# Nanobody design against a HigA family antidote protein

The target is a bacterial HigA family addiction module antidote protein.

Target sequence: MKKQFKNTYEPNSISPPGNTLAELLEEIGMSQKDFAKRCELPEKTINEVIEAKFSISPEIALQFQRVLGTPAEFWNSREFRYREYLACKKENEMLQKEKNCKK

Starting nanobody, numbered sequentially along the chain: QVQLVESGGGLVQAGGSLRLSCAASGFTLFFYTMAWYRQAPGKEREWVAAIKPFGDSTRYADSVKGRFTISRDNAKNTVYLQMNSLKPEDTAVYYCNVGRRLLMIPPGDYWGQGTQVTVSA

The two are predicted to dock like this:
């Protein structure tokens, strides 16, 4: 089986991985409190991940994988792309440049 | 209510191509493994292809590798099976399949009604 990686061009637009987590929990009918308990994480941590106030670490991605079955790679890649986007925006603002931040 | 509706089957000569569609409702297909199965007359239903949740990772039965491609369109909540280089042995009713548990290894509990594919020599 060959793995196919798709690049999509979406200038100046990227969503945080917490949006996907919130959608998934709603889809399966699991509360943030119950999910946090199963992950052995504070409920505040889950809330802040969903609100994009707290980064998904590789360790948290593995905890999500253990509880939800979602691949840790999915969370790690989405978090990395989101943080990369934020860094690009911040650099552009500091240098007063108008550059398109990919993804 | 989970529903799966297959379409796109028909009669085609050997070497031809068809694209099957499976329109899903009642769930978000991105979160679940979606699979195609087929059943030829007098045979048991067999797995053909699957697409994993949270990405575009796919798997194929050996008999269809290199000829068939499973894909999905999340905006339309639809899964496709592109079938190229069709052989008479591919003649079957094709079924779309899903289970509502995360990480379920096919087959899941939900099936469409099927769509007939007939490949003439």
């Amino acid at each position: 089986m060959k793995k196919q990686f798709k690049n999509t061009y979406e200038p100046n637009s990227i969503s945080p991985p917490g949006n996907t987590l919130a959608e998934l929990l709603e889809e399966i009918g699991m509360s943030q409190k119950d999910f946090a308990k199963r992950c052995e994480l504070p409920e505040k941590t889950i809330n802040e991940v969903i609100e994009a106030k707290f980064s998904i670490s590789p360790e948290i991605a593995l905890q999500f994988q253990r509880v939800l079955g979602t691949p840790a790679e999915f969370w790690n890649s989405r978090e990395f792309r989101y943080r990369e986007y934020l860094a690009c925006k911040k650099e552009n603002e500091m240098l007063q440049k108008e550059k398109n931040c990919k993804k | 209510q989970v529903q799966l509706v297959e379409s796109g089957g028909g009669l085609v000569q050997a070497g031809g191509s068809l694209r099957l569609s499976c329109a899903a409702s009642g769930f978000t297909l991105f979160f679940y493994t979606m699979a195609w199965y087929r059943q030829a007359p007098g045979k048991e239903r067999e797995w053909v292809a699957a697409i994993k949740p949270f990405g575009d990772s796919t798997r194929y039965a050996d008999s269809v590798k290199g000829r068939f491609t499973i894909s999905r369109d999340n905006a339309k909540n639809t899964v496709y099976l592109q079938m190229n280089s069709l052989k008479p042995e591919d003649t079957a009713v094709y079924y779309c399949n899903v289970g509502r548990r995360l990480l379920m290894i096919p087959p899941g509990d939900y099936w469409g009604q099927g769509t007939q594919v007939t490949v003439s020599a």

All structures and effects on binding described here are computed estimates, and none has been tested in the laboratory.

## CDR1 and CDR2 contacts

The change Y32K, in CDR1, scores below the starting design. Binder Tyr32 lies against target Glu27 and hydrogen bonds to it, whereas the lysine mutant cannot be placed reliably on the target. Lysine might seem a natural partner for glutamate, but its charge apparently does not replace a flat ring with a well-positioned hydroxyl. The starting sequence remains the working design.

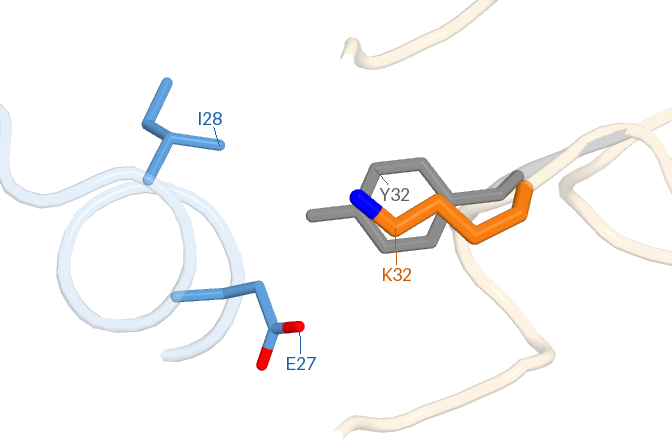
Y32K laid onto the earlier pose, with the old side chain in gray, the new one in orange, and target Glu27 and Ile28 in blue. Only one of the repeated predictions is pictured each time, with dashes for its possible hydrogen bonds; the description keeps to bonds found in a majority of the models.

Predicted affinity is higher with T28R+G55L+I105V, and the pose shifts. In CDR1, Thr28's hydrogen bonding to target Glu27 gives way to Arg28's packing and salt bridge with target Glu23. In CDR2, Gly55 has no stable contact, but leucine reaches target Pro71, Glu73 and Phe74. CDR3 position 105 makes no lasting contact with either side chain. The ion pair and the added packing are both plausible contributors, and all three changes enter the working design.

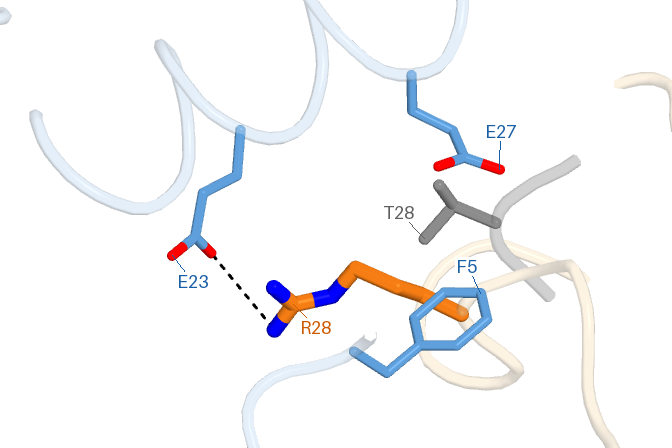
T28R with target Phe5, Glu23 and Glu27.

## CDR3 near target Leu68

L102W+L103K scores about level with the working design. Binder Leu102 rests on target Leu24 and Ile28, while tryptophan covers Ile28 and Leu68 and hydrogen bonds to the Leu68 backbone. At binder position 103, the contact moves from target Gly69 to Leu68. The mutant seems to trade one set of interactions for a comparable one, and it is not carried forward.

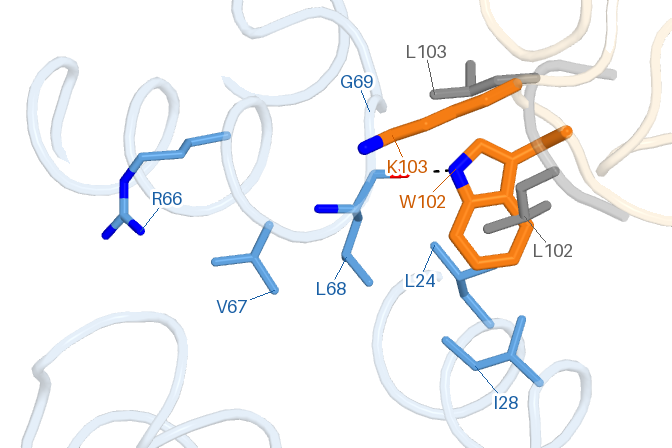
L102W+L103K with target Leu24, Ile28 and the stretch from Arg66 to Gly69.

## Around target Glu23, Glu26 and Glu27

R28Y is inferior by the score. The binder loses the arginine that pairs with target Glu23, and no dependable pose emerges. Tyrosine is bulky and uncharged, so it probably suits this acidic helix less well than a flexible, positive side chain. Arg28 stays.

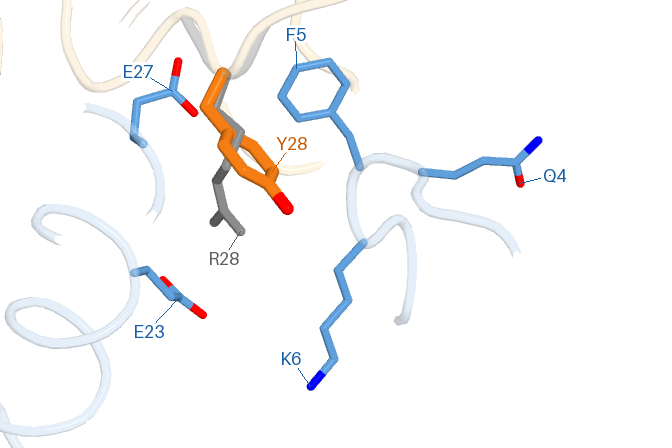
R28Y laid onto the earlier pose, near target Phe5, Glu23 and Glu27.

F31N+Y32K+F54Y+L103Q scores far below the working design and is dropped. Before the changes, binder Phe31 lies across target Glu23, Leu24 and Glu27, binder Phe54 covers target Leu24, Thr70, Pro71 and Phe74, and binder Leu103 meets target Gly69. The mutant makes all three more polar, repeats the unfavorable Y32K, and has no clear placement. Loss of nonpolar packing is a likely cause, though the blame cannot be divided among the changes.

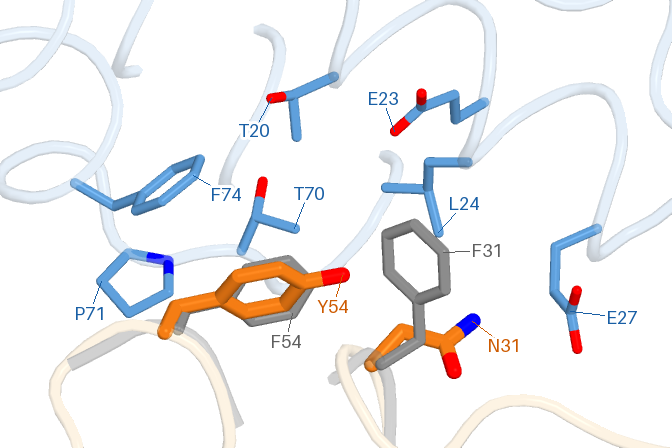
F54Y and F31N laid onto the earlier pose, with target Glu23, Leu24, Glu27, Pro71 and Phe74.

R28P+Y32I+R100Y is predicted to be very harmful. It removes the salt bridge from binder Arg28 to target Glu23, along with the hydrogen bond and salt bridge that binder Tyr32 and Arg100 make to target Glu27. The resulting complex is uncertain, perhaps because the acidic helix loses so many polar partners at once. None of these changes is kept.

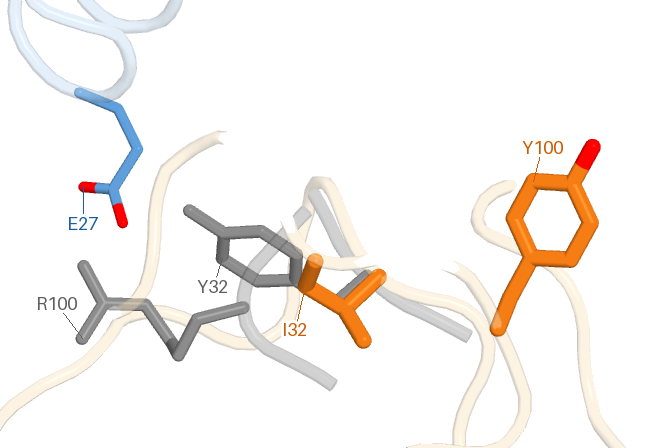
R100Y and Y32I laid onto the earlier pose, beside target Glu27.

G99R, in CDR3, scores above the working design and is adopted. Neither glycine nor arginine holds a steady contact with the target here, but other binder residues rearrange. Arg28 moves its salt bridge from target Glu23 to Glu26, and Val105 settles against target Ile28. Meanwhile Arg100 loses its bridge to target Glu27, and Leu103 leaves target Gly69. The benefit may be indirect, through a less flexible loop or extra positive charge near an acidic surface.

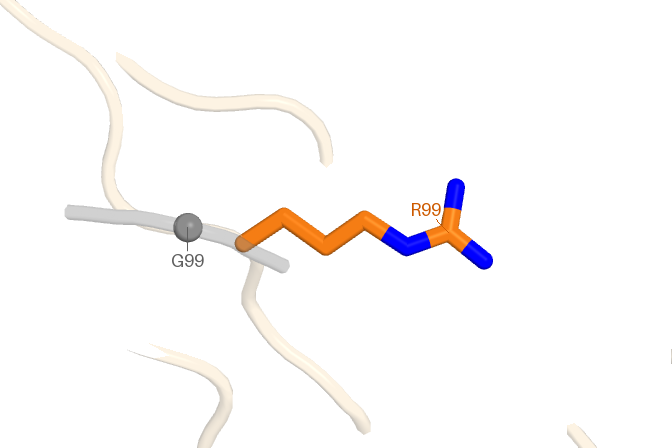
G99R, with no target residue close enough to be drawn.

## The surface around target Leu24 and Phe74

With F27V+F30I+F31L+L102I, predicted affinity is much lower. Binder Phe27 only grazes target Glu27, but Phe30 sits on target Phe74, Phe31 on target Glu23, Leu24 and Glu27, and Leu102 on target Leu24 and Ile28. Every replacement is hydrophobic, yet the mutant has no trustworthy pose and is discarded. This suggests that size and shape matter as well as nonpolar character.

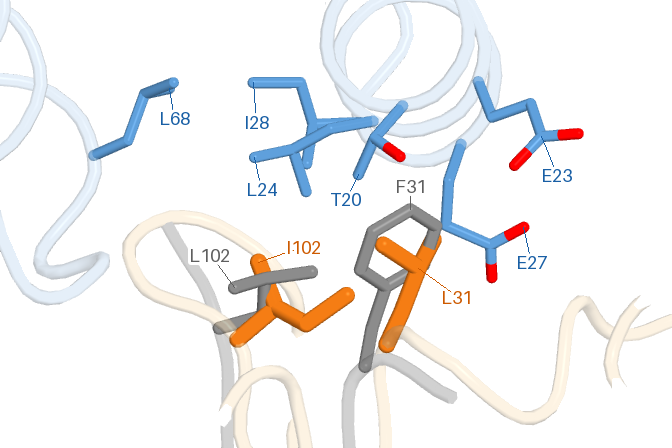
F31L and L102I with target Glu23, Leu24, Glu27, Ile28 and Leu68.

The mutant F30L+Y32R+F54M+L55H is far inferior by the score. In the working design, binder Phe30, Phe54 and Leu55 converge on target Phe74, and the latter two also touch target Pro71. The mutant alters this whole cluster while replacing the tyrosine at target Glu27. Its position on the target is unresolved, so disruption at either site could be responsible. The working design is unchanged.

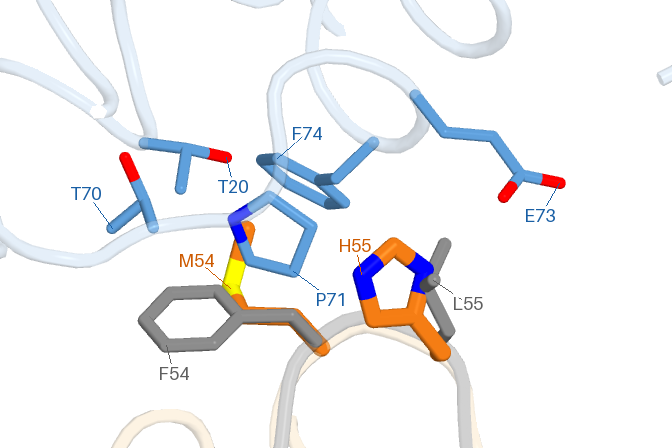
F54M and L55H laid onto the earlier pose, with target Thr70, Pro71, Glu73 and Phe74.

F54D alone scores far below the working design. The binder's ring normally covers target Thr70, Pro71 and Phe74, and with aspartate there is no convincing pose. A short, charged side chain would leave that surface uncovered and be costly to bury, which probably explains the result. Phe54 is retained.

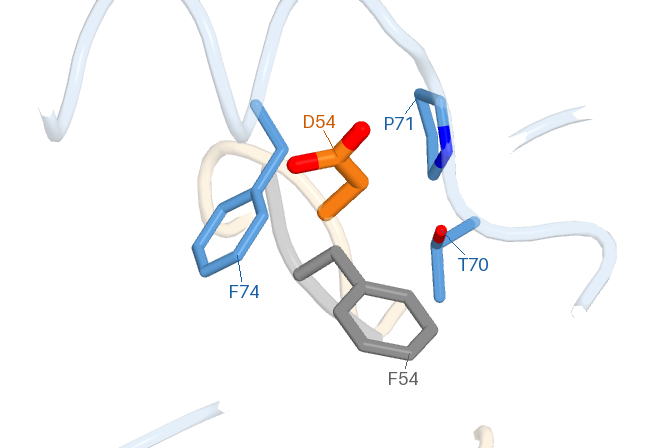
F54D laid onto the earlier pose, facing target Thr70, Pro71 and Phe74.

## Binder position 102 and the target's Leu24, Ile28 and Leu68

L102Y+L103P is predicted to be helpful. Binder Tyr102 keeps leucine's contacts with target Leu24 and Ile28 and extends to Leu68. Binder Pro103 rests on target Met30, where Leu103 only brushes the surface, and Arg28 gains a hydrogen bond to the backbone of target Glu23. The ring may fill the hydrophobic patch more fully while proline steadies the loop, but their contributions are not separated. Both join the working design.

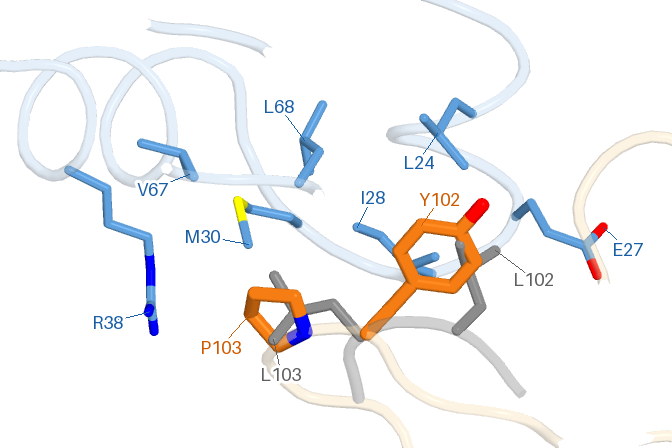
L102Y+L103P with target Leu24, Ile28, Met30, Val67 and Leu68.

Predicted affinity is far lower for R28S+Y32F+L55T+Y102I, which is not kept. By now binder Arg28 forms salt bridges with target Glu26 and Glu27, which serine cannot do. Phenylalanine at binder position 32 lacks tyrosine's hydrogen-bonding hydroxyl, and Thr55 and Ile102 offer less surface than the residues they replace. Any of these losses could matter, and the modeled complex is too uncertain to tell them apart.

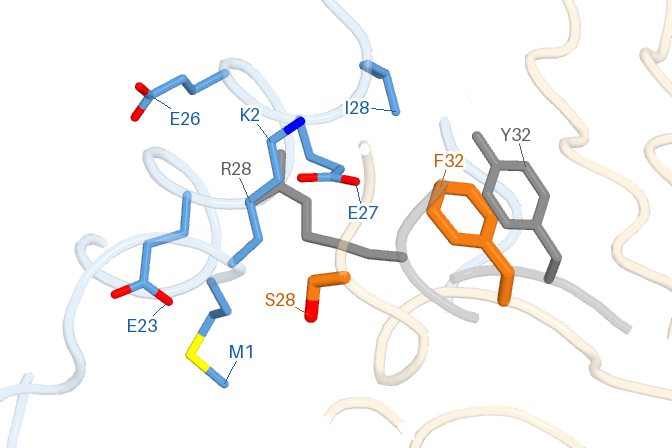
R28S and Y32F with target Glu23, Glu26, Glu27 and Ile28.

On its own, Y102T is predicted to be strongly harmful. Threonine still touches target Ile28 but no longer reaches Leu24 or Leu68. Binder Phe54 picks up a contact with target Leu24, evidently without making up the difference. Since leucine, tryptophan and tyrosine are all accommodated at position 102, it seems to need a largely nonpolar side chain long enough to span the patch. Tyr102 stays.

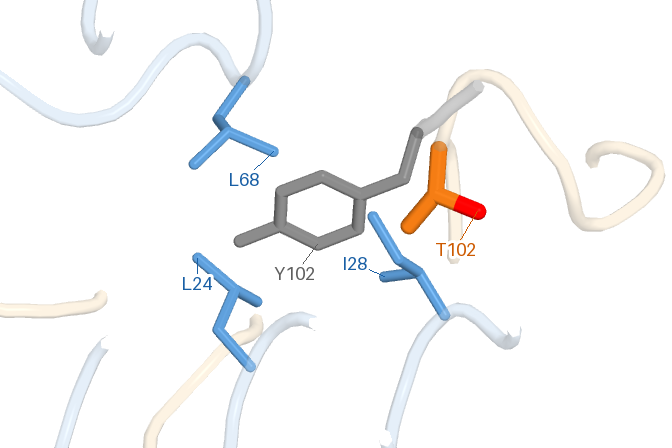
Y102T with target Leu24, Ile28 and Leu68.

## The aromatic residues of CDR1

F30Y+F31H+Y32D scores far below the working design and is set aside. The original rings lie against target Phe74 and the helix carrying target Glu23, Leu24 and Glu27. With these more polar replacements, the binder finds no well-defined position. Poorer packing is a reasonable explanation, as is repulsion between binder Asp32 and target Glu27.

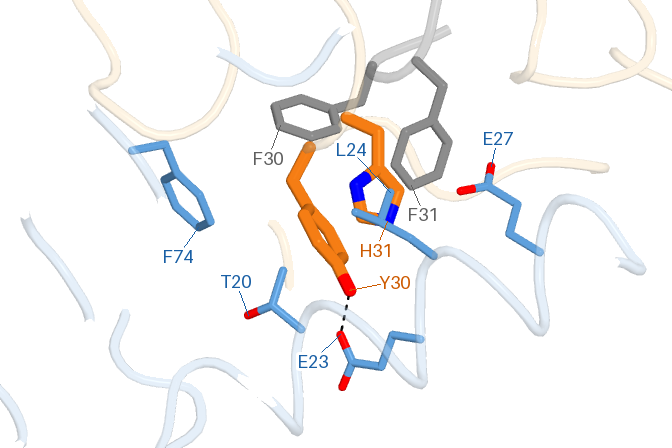
F31H and F30Y with target Thr20, Glu23, Leu24, Glu27 and Phe74.

By the score, F30V is greatly inferior. Binder Phe30 presses against target Phe74, whereas valine makes no lasting contact with the target. Valine is also hydrophobic, so its shorter reach is the likely problem. The working design keeps Phe30.

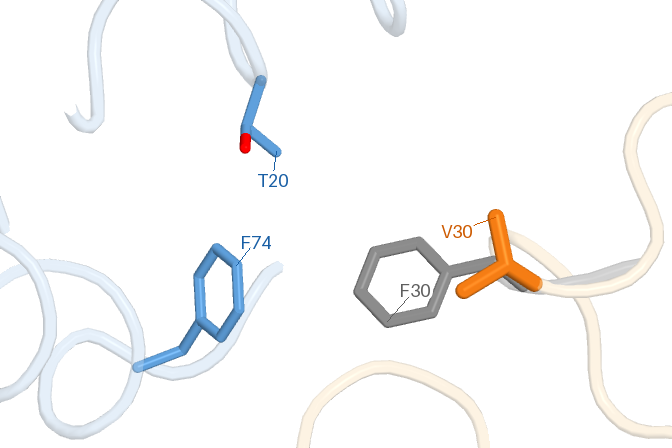
F30V with target Thr20 and Phe74.

F27Y+F31Y+Y32K+P103R has a much lower predicted affinity and is rejected. It adds hydroxyls to binder Phe27, at the fringe of the interface, and Phe31, which lies on the target's acidic helix. It also exchanges the proline on target Met30 for arginine and again removes the tyrosine bonded to target Glu27. No reliable pose results. Y32K is unfavorable alone in the starting design, but the other changes may add to the loss.

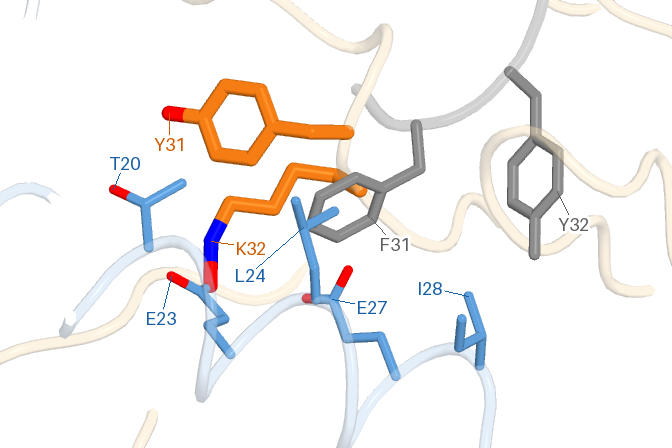
F31Y and Y32K with target Glu23, Leu24, Glu27 and Ile28.

## The interface rim and CDR2

L29S+M104G+P107S+G108E is superior by the score, and all four changes pass into the working design. Binder Met104, in CDR3, lies against target Gly29 and Met30, while its glycine replacement only skims target Arg38. Binder positions 29, 107 and 108 have no stable target contact before or after. The contacts do not explain this gain.

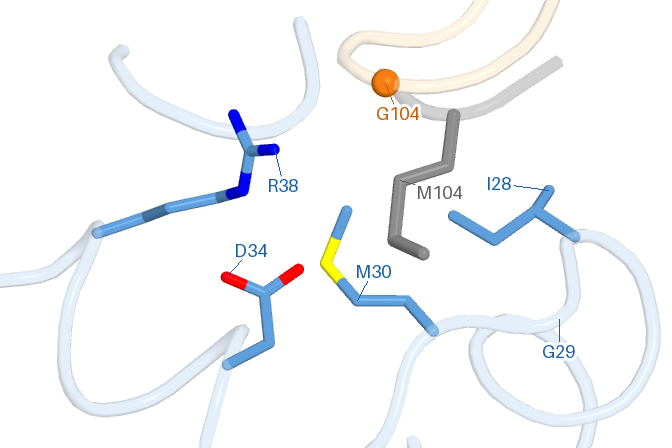
M104G with target Ile28, Gly29, Met30, Asp34 and Arg38.

F54L+L55M is predicted to be harmless, with no clear benefit. Binder Leu54 keeps the contacts with target Thr70 and Phe74 but loses Pro71. Binder Met55 covers target Pro71, Glu73 and Phe74 just as leucine does, and binder Phe31 gains a contact with target Thr20. In this pairing, at least, position 54 seems not to require an aromatic ring. The changes are not adopted.

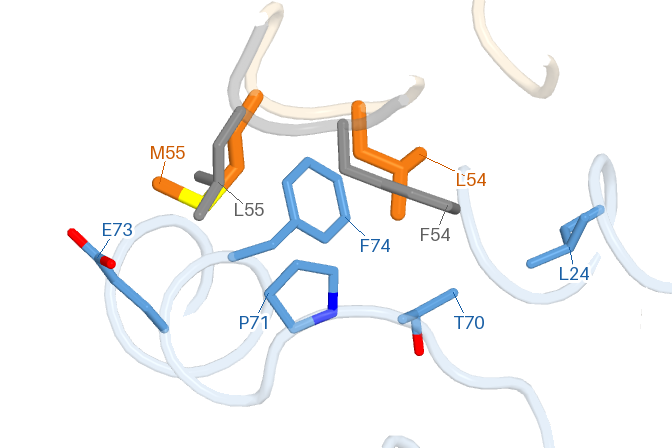
F54L+L55M with target Leu24, Thr70, Pro71, Glu73 and Phe74.

## The complete interface

The best design overall carries T28R+L29S+G55L+G99R+L102Y+L103P+M104G+I105V+P107S+G108E. It scores far above the starting nanobody, and its interface is modeled with confidence.

Final sequence: QVQLVESGGGLVQAGGSLRLSCAASGFRSFFYTMAWYRQAPGKEREWVAAIKPFLDSTRYADSVKGRFTISRDNAKNTVYLQMNSLKPEDTAVYYCNVRRRYPGVPSEDYWGQGTQVTVSA

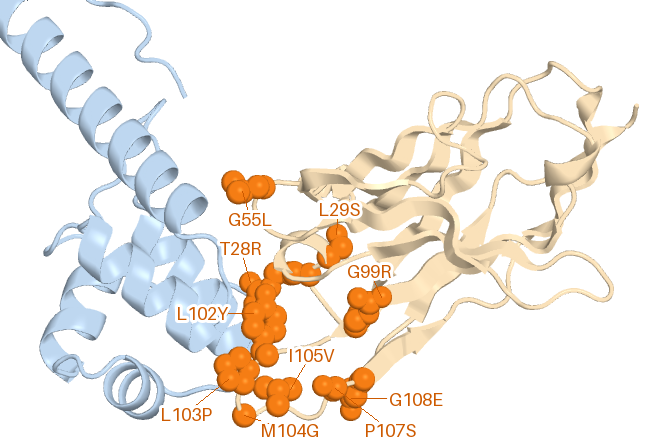
The whole final complex, with the target in pale blue, the binder in pale orange, and side chains that differ from the start as orange spheres.

Along the target's acidic helix, the predictions favor a combination of polar bonds and packing. Binder Arg28 supplies a long, positive side chain for target Glu26 and Glu27, Tyr32 offers a ring and a hydrogen bond to target Glu27, and Phe31 covers target Glu23, Leu24 and Glu27.

On the neighboring surfaces, they favor hydrophobic side chains with enough reach. Around target Pro71 and Phe74, this means phenylalanine at binder position 30 and sizable nonpolar residues at 54 and 55, where Phe54 with Leu55 and Leu54 with Met55 fare similarly. Target Leu24 and Ile28 call for a large residue such as tyrosine at binder position 102, supported in the final model by Pro103 on target Leu68 and Val105 on target Ile28. Binder Arg99 is also favored, despite having no steady contact of its own.

The predictions argue against short side chains at binder positions 30 and 102, aspartate at 54, tyrosine at 28, and replacing several CDR1 rings together. They also disfavor trading Tyr32 for lysine, even though it faces a glutamate.